Design review of a nanobody against a Cytophagales LuxR-type DNA-binding domain

The target is the HTH luxR-type domain-containing protein from Cytophagales, and the sequence used here may be only one domain of it. Domains of this family use a helix-turn-helix fold to bind DNA. The binder is a nanobody of 124 residues. Both the structures and the rankings below were computed from predicted complexes, with nothing measured at the bench, so whether any of these designs really binds is unknown.

Target sequence: MEKSITNINHVLSPREHEVLRLISTGYKRDEIAHKMQISKLTYDGYRKNIRMKLGIKNQADWMKVLYQISIKS

Starting nanobody sequence: QVQLQESGGGLEQAGDSLRLSCAASGLTSSTLFAGWFRQAPGKEREFVAYINLLLDNTYYTNSVKGRFTISRDNAKNTVYLQMNSLKPEDTAVYYCARGSNGRGVTTPEGYAYWGQGTQVTVSS

Folding the sequences together gives this model.
């Protein structure tokens, strides 16, 4: 439980981590932007930074990250 | 503080195989990427391969694709470089490295922690 979550916490900003959490809960782009009081374009920027920082290359990588978040919440 | 120690270097003949190991110790939880670099005499340190320690995806420089494989053993906190079909141009000091995230991971600047290196020599 602790090692994967710990690595992500050390790498992502608090706002990036919140974006990832909301995605893992099932919220969509517009819903997340609304909940965080940001523009959809700002949300896209967070999502891009998450992909770069975590090294996400494809949808399979995304599913692995979201799974790790869901089992540790 | 992360410490890295390479091992497994040696003298091989062309066509042979060799496996390098990089043992990590210290606070490794913030380093999501492990890489191998090499430096031949008189040349700059060049990228060989990386592995994403969170996602297990990998990337290789073109000259080693299909011959080298980067892998890891999380229980031992160790990263490996399996080098098959060795060529004389693979002769170099090999360095392992650890970086915090995916920015710049095909360059030395993307990595904060480095081992001392292990010599690999491949004769014809």
């Amino acid at each position: 439980m602790e090692k994967s979550i710990t690595n992500i916490n050390h790498v992502l900003s608090p706002r990036e981590h919140e974006v990832l959490r909301l995605i893992s809960t099932g919220y969509k782009r517009d819903e997340i932007a609304h909940k965080m009081q940001i523009s959809k374009l700002t949300y896209d920027g967070y999502r891009k930074n998450i992909r770069m920082k975590l090294g996400i290359k494809n949808q399979a990588d995304w599913m692995k990250v979201l799974y790790q978040i869901s089992i540790k919440s | 503080q992360v410490q890295l120690q390479e091992s497994g270097g040696g003298l091989e003949q062309a066509g042979d195989s060799l496996r390098l190991s990089c043992a990590a110790s210290g606070l490794t939880s913030s380093t999501l990427f492990a890489g191998w670099f090499r430096q031949a005499p008189g040349k700059e340190r060049e990228f060989v391969a990386y592995i994403n320690l969170l996602l297990d995806n990998t990337y290789y420089t073109n000259s080693v694709k299909g011959r080298f494989t980067i892998s890891r053993d999380n229980a031992k906190n160790t990263v490996y470089l399996q080098m098959n079909s060795l060529k004389p141009e693979d002769t170099a000091v090999y360095y392992c490295a650890r970086g915090s995230n995916g920015r710049g991971v095909t360059t030395p600047e993307g990595y904060a922690y480095w081992g001392q290196g292990t010599q690999v020599t491949v004769s014809s």

Residues are numbered sequentially along each chain, so the nanobody numbers do not follow an antibody scheme.

In the starting model, the nanobody sat across three parts of the target: the stretch from Asn7 to Val11, the segment from Met52 to Lys57, and the helix carrying Asp61, Lys64 and Val65. The site mixes greasy side chains (Ile8, Val11, Leu54, Ile56, Val65) with several lysines and one acid, Asp61. The nanobody's first loop lay on Asn7, His10, Val11 and Leu54. Its second loop reached Lys57, Asp61 and Lys64, and its third ran along Met52 and Lys53. This starting design was the first incumbent, the design each variant had to outrank.

The first variant was Y50A/G102T. Binder Tyr50, in the second loop, hydrogen-bonded to target Lys57, while binder Gly102, in the third loop, paired backbone to backbone with target Lys53. The variant ranked lower, and the incumbent stayed. Ala50 made no steady contact, and Thr102 packed against Met52 in place of the backbone pairing. Loss of the tyrosine's polar contact probably contributed, but the two changes cannot be separated.

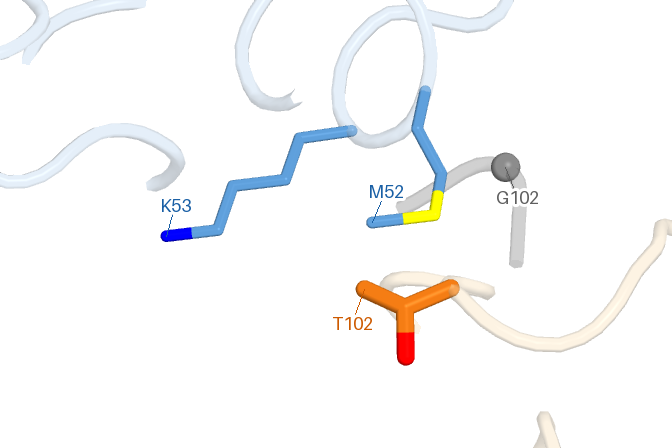
Close-up of G102T near target Met52 and Lys53, with the old side chain gray, the new one orange and the target's residues blue. In every panel, a dashed line is a polar contact in that particular model; the text follows the consensus of the predictions, so the two can differ.

Next came D56Y, a single change in the second loop. Binder Asp56 had no steady contact with the target. The variant ranked level with the incumbent, which was kept. Tyr56 found no steady partner either, which fits the flat result.

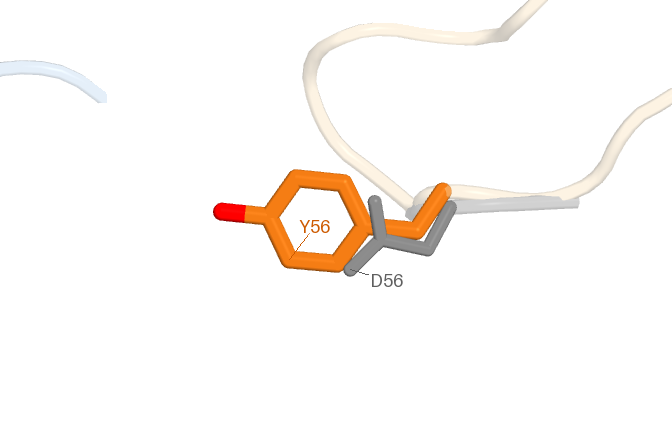
Close-up of D56Y, where no target residue lies close enough to be drawn.

The variant L32V/S100K altered the first and third loops. Binder Leu32 packed on target Asn7, Val11 and Leu54, while binder Ser100 made only slight contact with Val11. This variant ranked higher and became the incumbent. Val32 kept Val11 and Leu54 but let go of Asn7, and Lys100 touched Val11 as lightly as the serine had. Around them, the backbone of binder Thr31 gained a hydrogen bond to target Thr6, Gly102 added a backbone pairing with Met52, and Phe33 moved from Leu54 to Gly55. The added backbone bonds may explain the gain, though neither change can claim it alone.

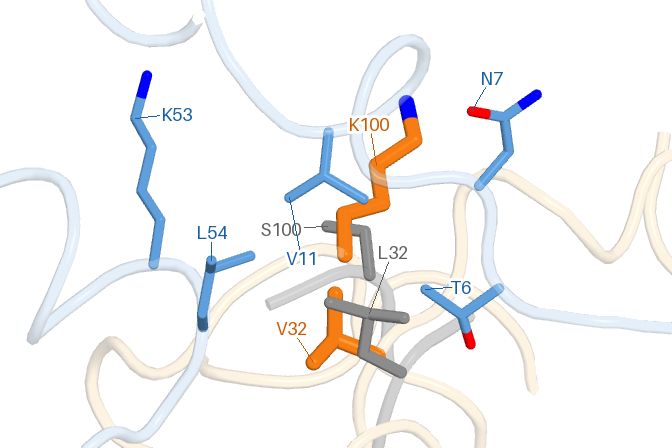
Close-up of L32V and S100K with target residues Thr6, Asn7, Val11, Lys53 and Leu54.

N52L/R103K was built on that new incumbent. The side chain of binder Asn52 hydrogen-bonded to the backbone of target Leu54, and binder Arg103 packed on Met52. The variant ranked far lower, so the incumbent stayed. The model no longer settled on a trustworthy placement, so no new contacts can be read. Leucine cannot make a side-chain hydrogen bond as asparagine does, a likely part of the problem, but the arginine changed too.

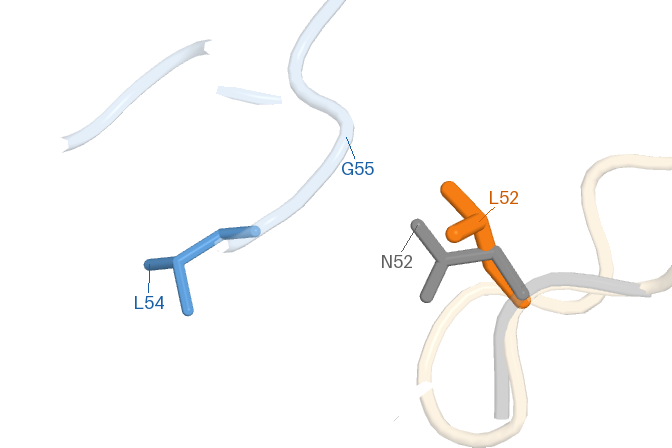
Close-up of N52L, laid onto the earlier design's pose, with target residues Leu54 and Gly55.

T31H/Y50I followed. Binder Thr31 used its backbone to hydrogen-bond to target Thr6, and Tyr50 still held Lys57. This one also ranked far lower and was set aside. Again the predicted placement was too uncertain to interpret. Isoleucine, like the alanine tried earlier at position 50, lacks a polar group for Lys57, which may have mattered. The share due to His31 is unknown.

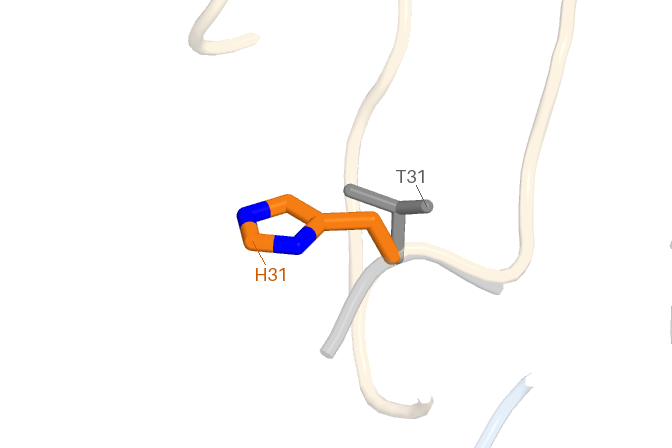
Close-up of T31H, laid onto the earlier design's pose, where no target residue lies close enough to be drawn.

S29N was a single change in the first loop. Binder Ser29 paired backbone to backbone with target Asn7, and also hydrogen-bonded to and packed on His10. The variant ranked lower, leaving the incumbent in place. Asn29 only grazed Thr6, Asn7 and His10, and neighboring Ser30 lost its packing on His10. The missing hydrogen bonds are the probable reason.

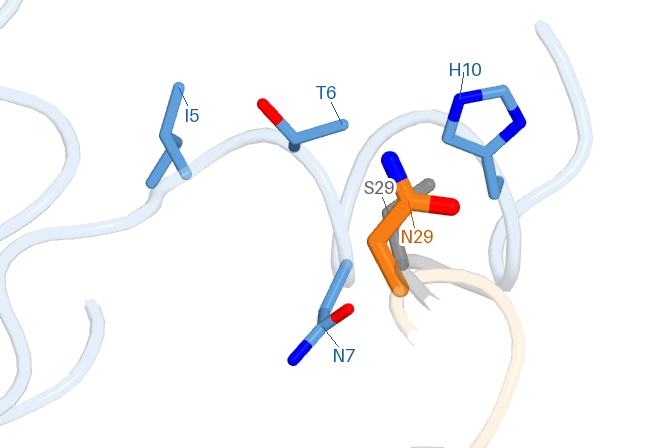
Close-up of S29N with target residues Ile5, Thr6, Asn7 and His10.

V32I/N57R enlarged two side chains. Binder Val32 packed on Val11 and Leu54, and binder Asn57, in the second loop, hydrogen-bonded to Asp61. The variant ranked lower and was not carried forward. Ile32 regained Asn7, and Arg57 formed a salt bridge with Asp61 while packing on Lys57. Against that, the backbone bonds from Ser29 to Asn7 and from Thr31 to Thr6 disappeared. Their loss may have outweighed the new salt bridge, but the contacts cannot divide the blame between the changes.

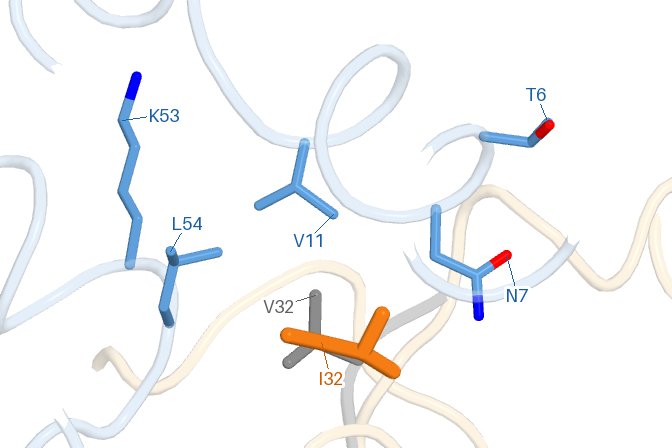
Close-up of V32I with target residues Thr6, Asn7, Val11, Lys53 and Leu54.

T28I/L55I touched the first and second loops. Binder Thr28 had no steady contact, while binder Leu55 packed on Ile56, Asp61 and Lys64 and hydrogen-bonded to Lys64 through its backbone. The variant ranked higher and replaced the incumbent. Ile28 packed on target Ile5. Ile55 gave up Ile56 and the backbone bond but packed on Val65 along with Asp61 and Lys64. Elsewhere, binder Leu54 reached Gln68, Asn57 gained a hydrogen bond to Lys64, and Ser30 lost His10. New greasy contact at Ile5 is a plausible source of the gain, though the two changes arrived together.

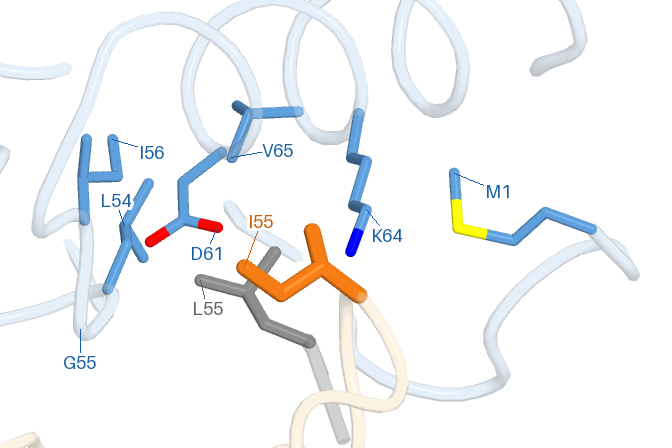
Close-up of L55I with target residues Met1, Leu54, Gly55, Ile56, Asp61, Lys64 and Val65.

V32L/G102F came next, returning position 32 to its original leucine. Binder Val32 packed on Val11 and Leu54, and binder Gly102 paired through its backbone with Met52 and Lys53. The variant ranked lower, and the incumbent remained. Leu32 added Thr6 to its contacts, and Phe102 packed on Gly55 and Lys57 but kept only the Lys53 pairing. The lost backbone bond to Met52 is one possible cause, with the effect of Leu32 unresolved.

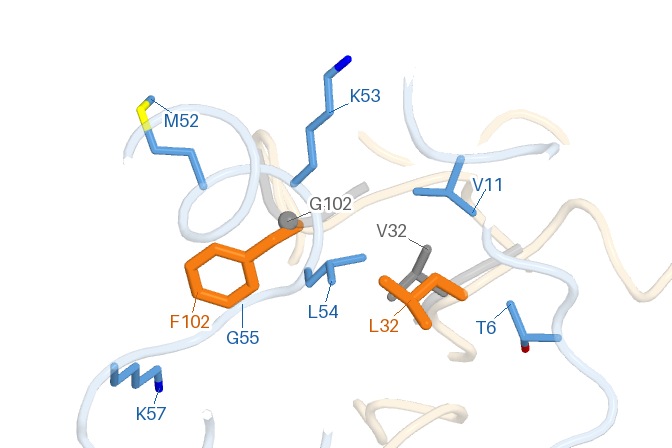
Close-up of V32L and G102F with target residues Thr6, Val11, Met52, Lys53, Leu54, Gly55 and Lys57.

V32L/I55L put the original leucines back at both positions. Binder Val32 held Val11 and Leu54, and binder Ile55 packed on Asp61, Lys64 and Val65. The variant ranked far lower and was dropped. Leu55 recovered Ile56 and its backbone bond to Lys64, and Leu32 reached Thr6. Meanwhile Ile28 lost Ile5, Ser29 lost its hydrogen bond to His10, and the backbone of binder Leu53 lost its bond to Ser4. The modelled damage thus lay mostly away from the changed residues, and its size is not fully explained by the contacts.

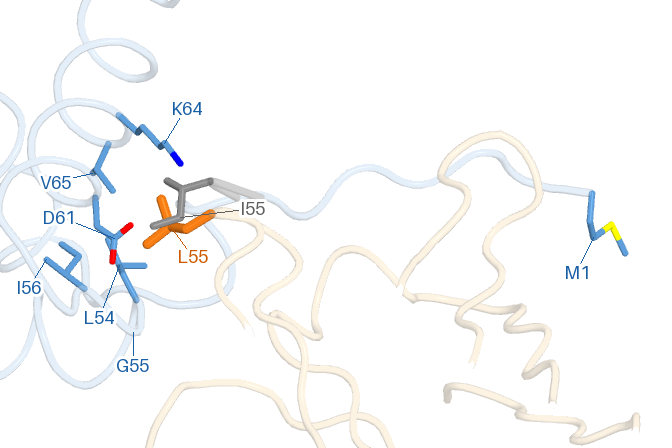
Close-up of I55L with target residues Met1, Leu54, Gly55, Ile56, Asp61, Lys64 and Val65.

V32I/I55L kept the same change at position 55 but put isoleucine at 32. The old contacts were those just described: Val11 and Leu54 for Val32, and Asp61, Lys64 and Val65 for Ile55. It ranked lower, and the incumbent held. The binder shifted in the model. Ile32 touched Asn7 as well, and Leu55 again gained Ile56 and the backbone bond to Lys64, but Ile28 lost Ile5 and Ser29 lost its bonds to Asn7 and His10. Those losses at the first loop offer a likely reason, shared between the two changes.

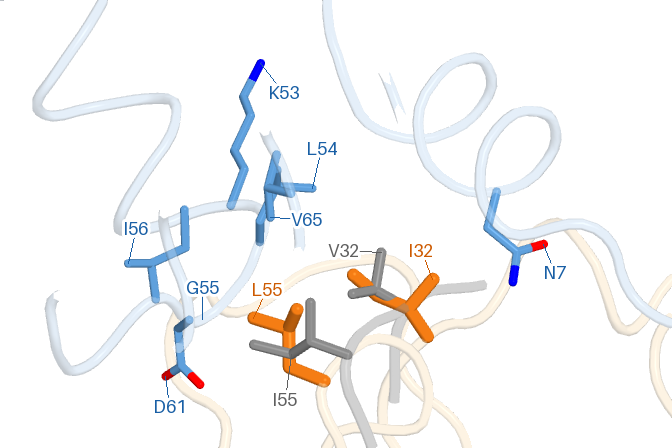
Close-up of I55L and V32I with target residues Asn7, Lys53, Leu54, Gly55, Ile56, Asp61 and Val65.

L54F/N101W placed larger aromatic rings in the second and third loops. Binder Leu54 packed on target Ile8, Leu54 and Gln68, and binder Asn101 packed on Lys53. The variant ranked lower, so the incumbent was retained. Phe54 spread over Ser4, Thr6, Ile8, Val65 and Gln68 and gained a backbone hydrogen bond to Gln68, but lost target Leu54. Trp101 stayed on Lys53. The contacts do not explain the drop.

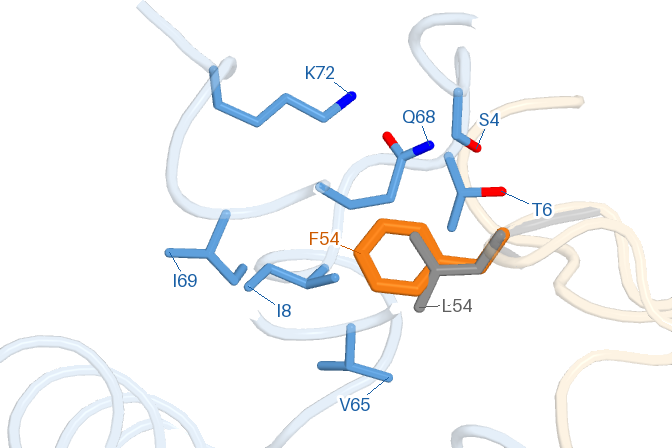
Close-up of L54F with target residues Ser4, Thr6, Ile8, Val65, Gln68, Ile69 and Lys72.

I55W/R98H followed. Binder Ile55 packed on Asp61, Lys64 and Val65, while binder Arg98, at the base of the third loop, only brushed Ile5. The variant ranked far lower and was rejected. No dependable placement emerged, so new contacts cannot be described. Tryptophan may be too bulky for the space isoleucine filled, but the histidine may share the blame.

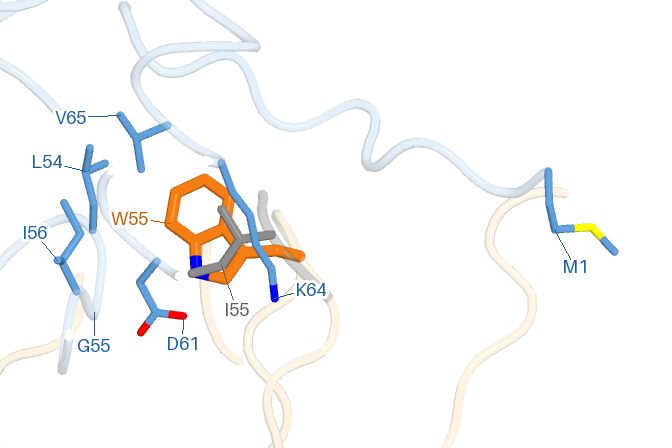
Close-up of I55W with target residues Met1, Leu54, Gly55, Ile56, Asp61, Lys64 and Val65.

D56Y was then tried again, now on an incumbent carrying T28I, L32V, L55I and S100K. Here binder Asp56 lay near Met1 but made little of it. The variant ranked higher and became the incumbent. Tyr56 packed on Met1, Glu2 and Ser4, and its side chain hydrogen-bonded to the backbone of Glu2, Lys3 and Ser4. Binder Leu54 also gained a backbone bond to Gln68. As the only change, Tyr56 earns the credit, probably because it offers both an aromatic surface and a polar group.

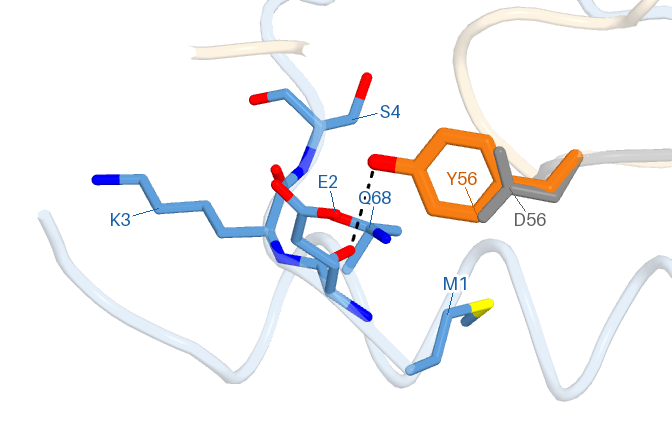
Close-up of D56Y with target residues Met1, Glu2, Lys3, Ser4 and Gln68.

G102S tested a small polar residue in the third loop. Binder Gly102 paired through its backbone with Met52 and Lys53. The variant ranked level with the incumbent, which was kept. Ser102 held the Met52 pairing and added a side-chain hydrogen bond to the backbone of Met52, but lost Lys53. Binder Asn101 picked up packing on Met52. Gains and losses may simply have balanced.

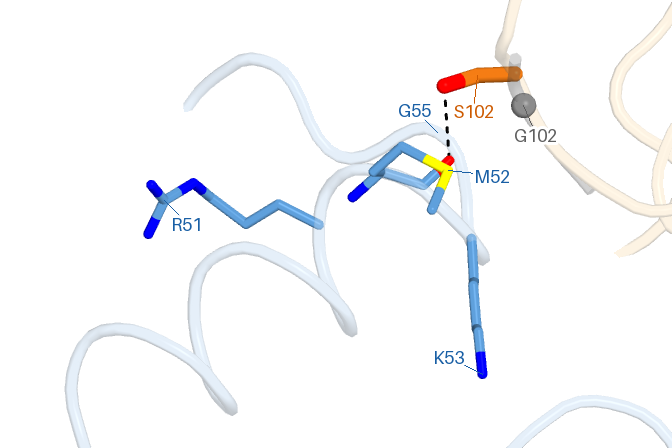
Close-up of G102S with target residues Arg51, Met52, Lys53 and Gly55.

S29R returned to the first loop. Binder Ser29 paired through its backbone with Asn7 and hydrogen-bonded to His10. This variant also ranked level, and the incumbent stayed. Arg29 kept the Asn7 pairing, packed on that residue, and swapped the His10 bond for a side-chain bond to the backbone of Ile5. Keeping polar contacts here probably explains the even result.

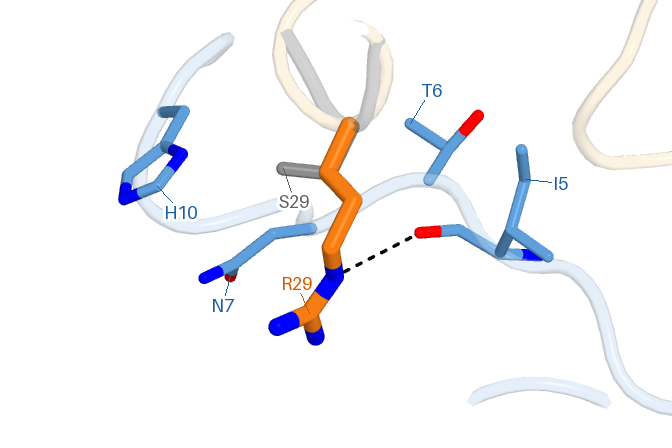
Close-up of S29R with target residues Ile5, Thr6, Asn7 and His10.

The best design overall was therefore the incumbent carrying T28I, L32V, L55I, D56Y and S100K. It ranked far higher than the starting design, and its interface was predicted with confidence.

Final nanobody sequence: QVQLQESGGGLEQAGDSLRLSCAASGLISSTVFAGWFRQAPGKEREFVAYINLLIYNTYYTNSVKGRFTISRDNAKNTVYLQMNSLKPEDTAVYYCARGKNGRGVTTPEGYAYWGQGTQVTVSS

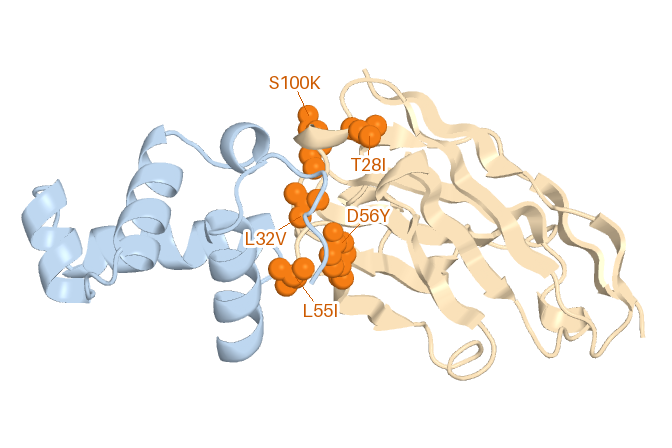
The whole final complex, with the target pale blue, the binder pale orange and the side chains that differ from the start shown as orange spheres.

What the predictions favor for this target is a second loop that does most of the work. Position 56 wants tyrosine, the clearest single lesson, although it helped only once the surrounding design let it reach Met1 to Ser4. Position 55 favors isoleucine over leucine or tryptophan, and position 32 favors valine over leucine or isoleucine, but those alternatives were always tested alongside other changes. Tyr50 and Asn52 are best kept for their polar contacts with Lys57 and the backbone of Leu54; greasy replacements ranked lower, again in pairs. Asn57 serves Asp61 and Lys64, and Leu54 suits Ile8, Leu54 and Gln68 on the target.

In the first loop, position 29 needs to keep its hydrogen bonds: serine and arginine did so, asparagine did not. Ile28 matches Ile5, though its own share is unproven, as is that of Lys100. In the third loop, position 102 accepts glycine or serine, while threonine and phenylalanine ranked lower in company. The things to avoid are bulk at position 55, loss of polar groups at 50 and 52, and judging a change by its new contacts alone, since several variants gained contacts and still ranked lower.